The target is an archaeal Fic family protein.

Target sequence: MVFYITKEEVMQTNKGLVFLYSQSHAVQQEANLDHVLDRMQHYGENIAGSREKTLKKAAYLLYHLAYDAHVFADGNKRTALTSTLFFLHHNGLGFPSETDSKEKQEEIAGFMKDTAEGKKSLSAVYRWLDLVVVKQE

Starting minibinder: MKSILEFLKSEEGVEAFMKLEAEDFLKEYKDIVEKSKTEEEIEKAMKKNKKLSLLYIIAKFNKVLEKIYDNN

All structures and binding outcomes here are computed, and none has been tested at the bench.

Is a binder with E12N and K47L worth making for tighter binding? Its E12 only grazes the target's L20, while K47 meets the target's H89 and forms a salt bridge with E137. Probably not, as predicted binding is unchanged. N12 finds no stable partner, and L47 still rests on H89 without the salt bridge, which suggests that charge pair is dispensable.

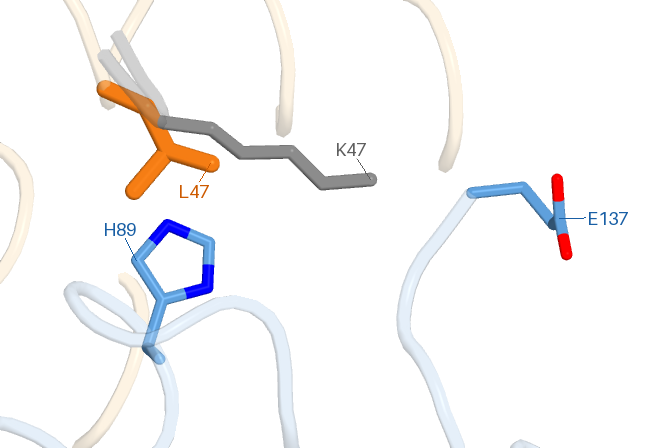
K47L beside the target's H89 and E137, with the old side chain in gray, the new one in orange and target residues in blue. The close-ups each come from a single predicted structure, whose polar contacts are dashed; some don't hold up in repeat predictions, and the text doesn't count them.

Do D24K, V64I and K67L damage the interface? The binder's D24 has no lasting contact, V64 lies against the target's Q105 and I108, and K67 against Q105 and E106. No, binding likely holds. The new residues at 64 and 67 keep the same neighbors, so lysine's charge seems unnecessary there.

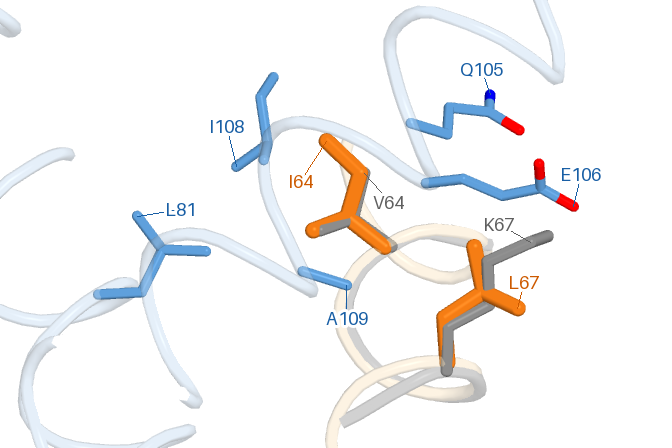
V64I and K67L near the target's Q105, E106 and I108.

Does binding go up, down or nowhere after I57Y and E66H? The binder's I57 nestles among the target's L85, F86 and H89, and E66 touches Y21. Far down, by prediction. The binder can no longer be placed reliably. Tyrosine may be too bulky for the isoleucine's spot, though E66H could also be responsible.

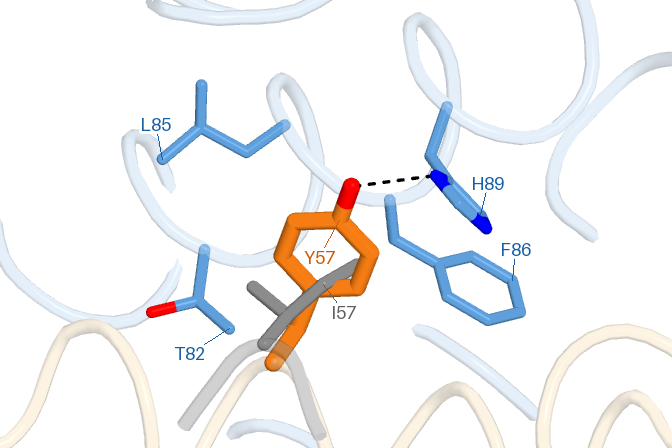
I57Y among the target's T82, L85, F86 and H89.

Are E15I and L20V positive, negative or null for affinity? The binder's E15 leans on the target's F19, and its L20 brushes Q12. Null, most likely. Neither replacement keeps a steady contact, so these light touches appear to count for little in the starting design.

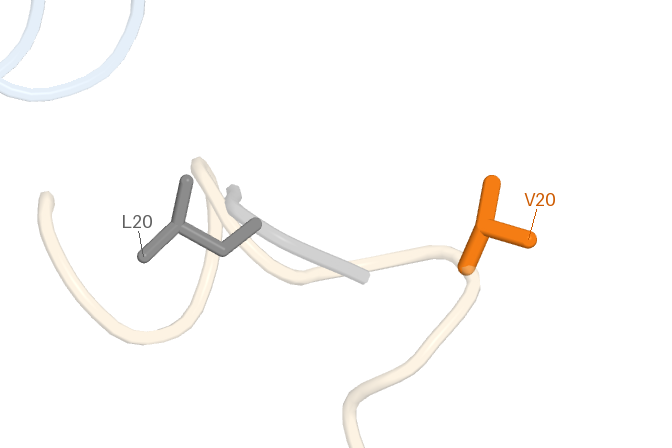
L20V, with the old binder laid onto the new pose and no target residue near enough to draw.

Suppose L65E and I68L go in: what happens to binding? The binder's L65 sits against the target's Y21 and R78, and I68 against K77, R78, A109 and M112. It would probably weaken. L68 keeps those neighbors and adds K113, while E65 touches L17 and R78 and hydrogen-bonds to T82. That bond may not repay the cost of tucking a charge into a greasy spot, but the changes are not tested separately.

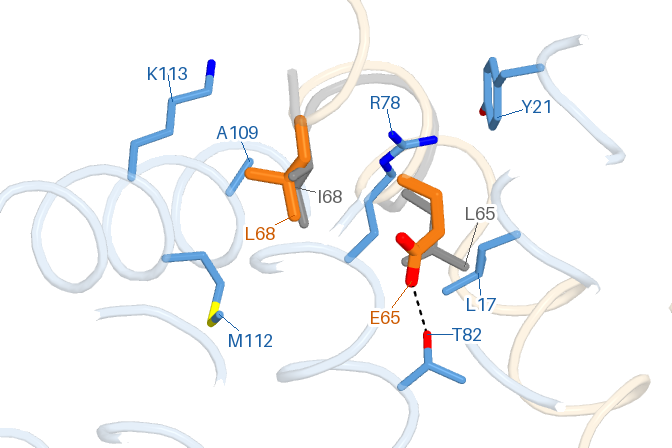
L65E and I68L near the target's L17, R78, T82, A109 and M112.

Should we expect a boost from K47Q, K63M and Y69W? The binder's K47 engages the target's H89 and E137, K63 touches Q105, and Y69 has a backbone hydrogen bond with K77. No, expect a steep decline. No dependable model of the complex emerges, so there are no contacts to explain it. Since leucine is tolerated at 47, the lost salt bridge alone seems an unlikely cause.

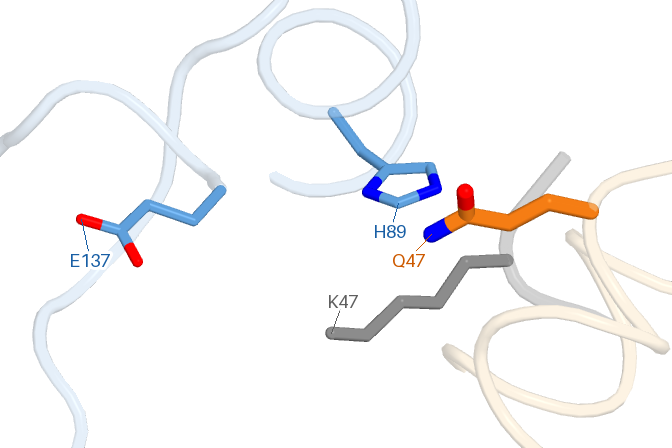
K47Q beside the target's H89 and E137.

Would L20H, S53L and N62S be worth synthesizing together? The binder's L20 skims the target's Q12, S53 hydrogen-bonds to H90, and N62 to Y21. Probably not, since modeled binding stays level. The binder shifts, H20 has no regular partner and S62 hardly reaches Y21. L53 settles against F86, H89 and H90, perhaps making up in packing for the lost hydrogen bonds.

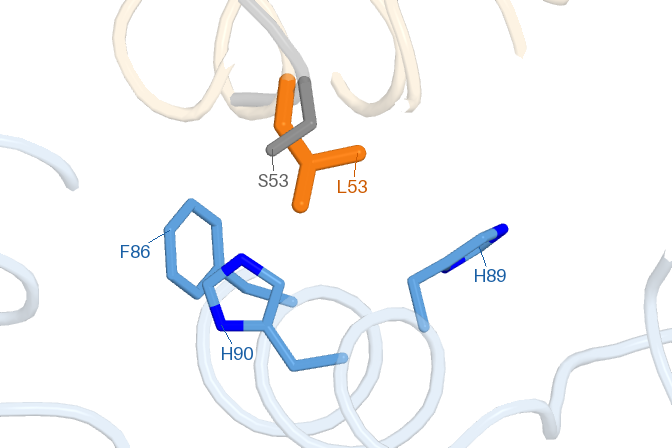
S53L next to the target's F86, H89 and H90.

Do K19I and N71D harm the interface? The binder's K19 rests on the target's F19, and N71 just reaches Q23. No, binding is predicted to hold. I19 spreads across K15, G16 and F19, while D71 makes no lasting contact. The patch evidently accepts a nonpolar side chain, though here without a payoff.

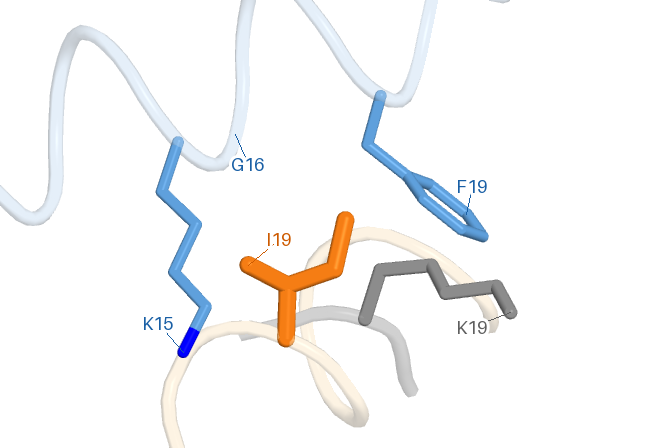
K19I by the target's K15, G16 and F19.

Up, down or flat after L20I and V64I? The binder's L20 is at the edge of the target's Q12, and V64 meets Q105 and I108. Flat, in the prediction. I20 now lies against Q12 and G16, and I64 keeps valine's partners. Both positions seem to tolerate small differences in shape.

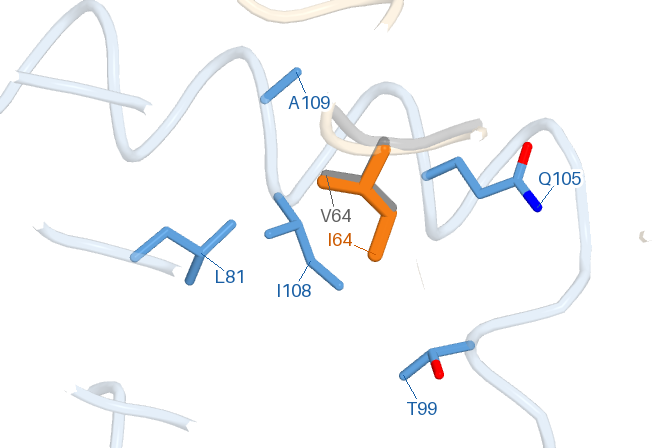
V64I near the target's Q105, I108 and A109.

How do K47S, K50R and K67I rate for affinity? So far the working design is still the starting one. Its K47 meets the target's H89 and E137, K50 pairs with E9 and touches F86, and K67 lies along Q105 and E106. Positive, most likely, and all three carry forward.

R50 keeps the E9 salt bridge while reaching F3 and hydrogen-bonding to the backbone of Y4. I67 adds A109, and S47 retains a backbone hydrogen bond with H89. Arginine's longer reach and extra hydrogen-bond donors offer a plausible reason, but no change can claim the gain alone.

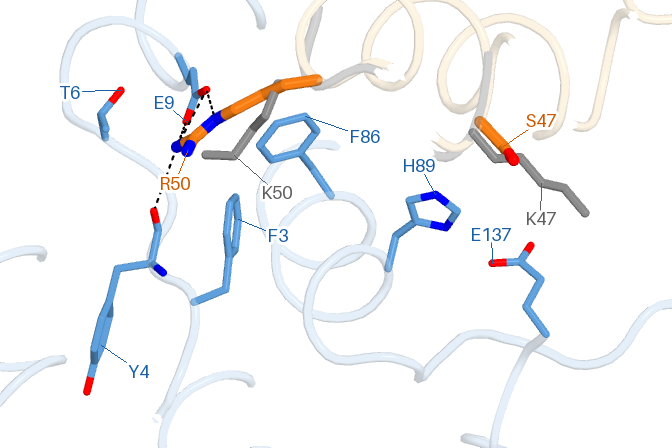
K50R and K47S with the target's F3, Y4, E9, H89 and E137.

What would L54F and F61Y do to binding? The binder's L54 contacts the target's Q12, T13 and F86, and F61 contacts L85 and F95. Probably very little. F54 keeps Q12 and F86 but loses T13, and Y61 has the same partners as before. The extra bulk seems to fit without adding much, and neither change is kept.

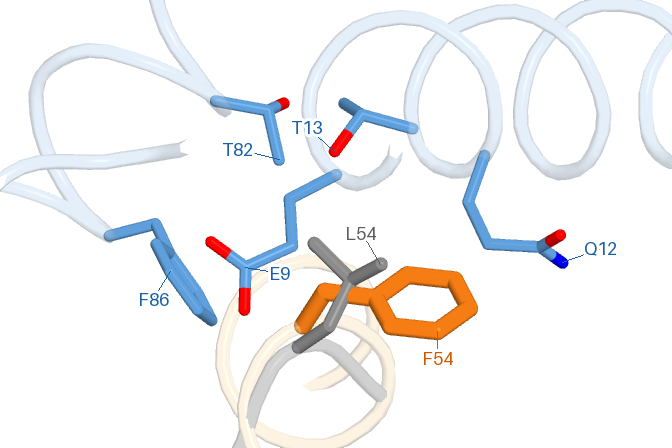
L54F among the target's Q12, T13 and F86.

Should E12A and K19L be expected to strengthen binding? In the working design, E12 now lies against the target's L20, and K19 against F19. Yes, a boost is likely, and both are kept. A12 mostly withdraws from L20, while L19 covers G16 and F19. Removing charges beside this nonpolar surface may help. Yet the earlier trials with N12 and I19 brought no gain, so the particular side chains or their combination may matter.

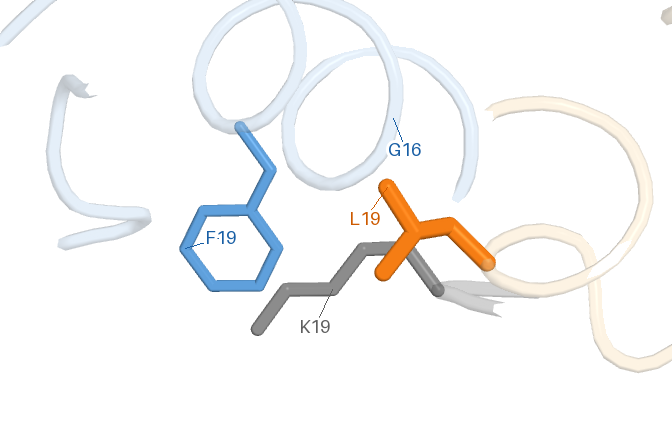
K19L beside the target's G16 and F19.

Is a variant with R50F, S53N and N71F worth making? The binder's R50 holds the target's F3, Y4 and E9, S53 hydrogen-bonds to H90, and N71 grazes A109. No, it probably binds far worse. F50 lies against E9, Q12 and F86, N53 switches its hydrogen bond to H89, and F71 meets A109 and K113. Phenylalanine can supply neither arginine's salt bridge nor its bond to Y4, a likely cost, though the other changes may contribute.

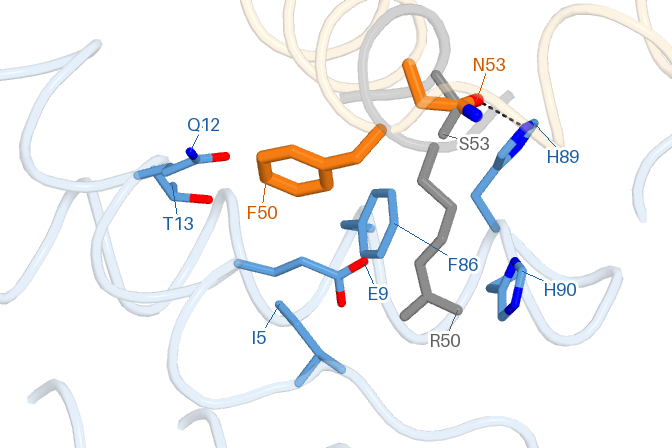
R50F and S53N near the target's E9, Q12, F86, H89 and H90.

Do A16L and F61Y damage the interface? The binder's A16 touches the target's L20, and F61 sits against L85 and F95. No, they likely benefit binding, and both join the working design. L16 lies over G16, where the lack of a side chain may leave room for leucine, and Y61 keeps the old ring's partners. F61Y gave no gain alongside L54F, which hints at A16L without isolating it.

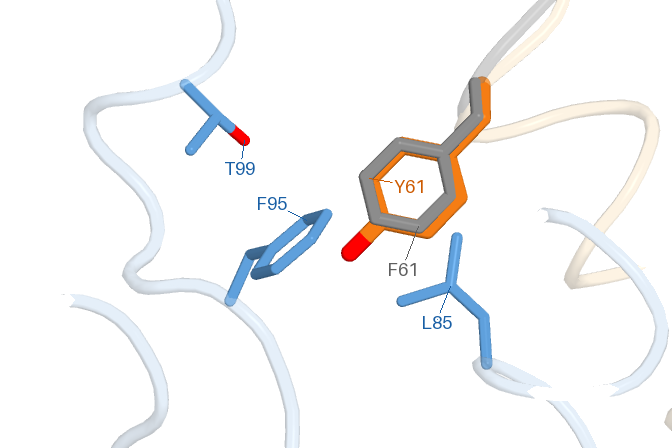
F61Y by the target's L85, F95 and T99.

Which way does binding move with E15A, I67L and Y69D? The binder's E15 touches the target's F19, I67 spans Q105, E106 and A109, and Y69 now lies against Y21, Q23 and R78. Down, by prediction. A15 still meets F19, but L67 loses A109, and D69 has only a backbone hydrogen bond with K77. Thinner packing at this end of the binder's helix may explain the drop.

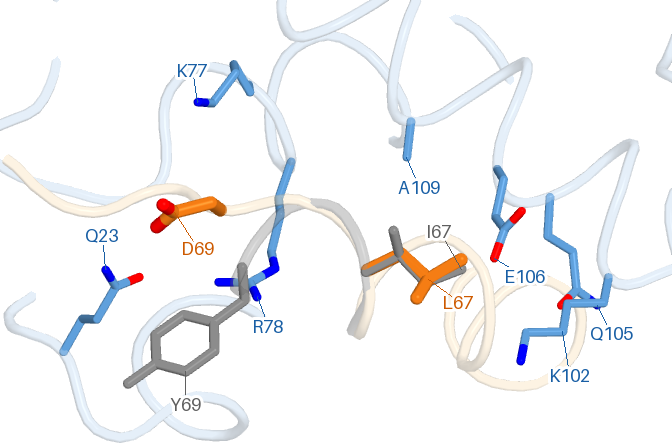
I67L and Y69D near the target's Q23, K77, R78, Q105, E106 and A109.

Are E6D, E15A and L19K positive, negative or null for affinity? The binder's E6 has no regular partner, E15 touches the target's F19, and L19 touches K15 and F19. Negative, most likely. The new residues have the same neighbors, so their contacts don't explain it. Restoring lysine beside the target's positive K15 could be unfavorable, but E15A appears in this decline as well as the previous one.

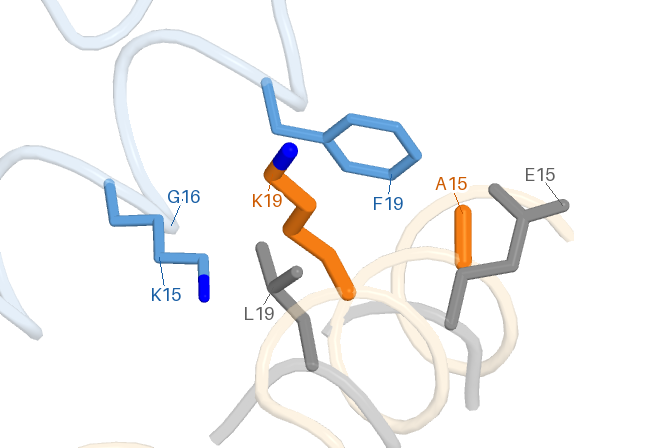
L19K and E15A by the target's K15, G16 and F19.

If A12L and L65I go in, what becomes of binding? The binder's A12 scarcely reaches the target's L20, and L65 now rests on L17 and R78. Probably little changes. L12 only brushes F19 and L20, and I65 keeps leucine's partners, consistent with that site accepting either branched nonpolar residue. Neither is kept.

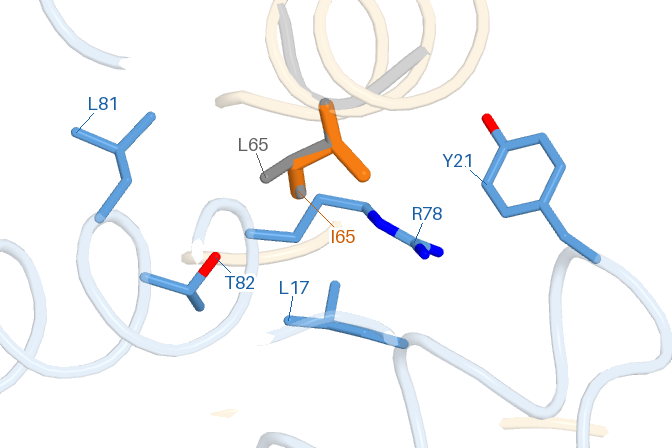
L65I among the target's L17, Y21, R78, L81 and T82.

The best design overall carries E12A, A16L, K19L, K47S, K50R, F61Y and K67I, and is predicted to bind far better than the start.

Final minibinder: MKSILEFLKSEAGVELFMLLEAEDFLKEYKDIVEKSKTEEEIEKAMSKNRKLSLLYIIAKYNKVLEIIYDNN

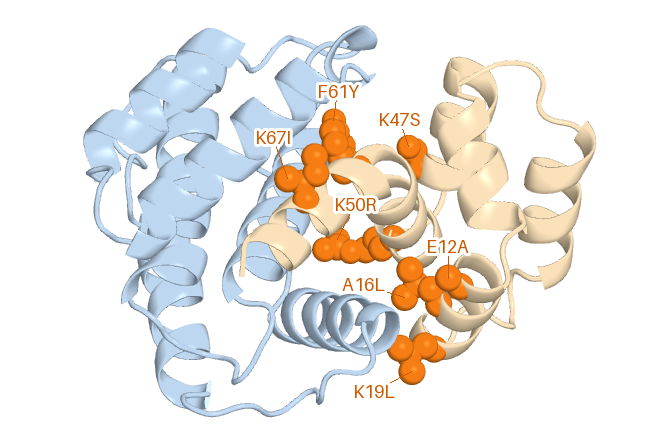
The final complex, with the target in pale blue, the binder in pale orange and the changed side chains as orange spheres.

For this target, the predictions favor a binder helix with a largely nonpolar face. Binder positions 54, 57 and 58 put leucine or isoleucine against the target's T13, L17, L85, F86 and H89, and 61 puts an aromatic ring against L85 and F95. Branched nonpolar residues suit 64, 65, 67 and 68, between the target's R78 and its helix bearing Q105, A109 and M112, with tyrosine at 69 beside Y21. The models also favor arginine at 50 for the target's E9 and Y4 backbone, serines at 47 and 53 for H89 and H90, and, on a second helix, alanine at 12 and leucines at 16 and 19 by the target's K15 to F19 stretch.

The predictions argue against aromatics at binder positions 50 and 57, charge at 65, lysine at 19, alanine at 15 and replacing Y69. Each was tried only alongside other changes, so these are cautions rather than firm rules.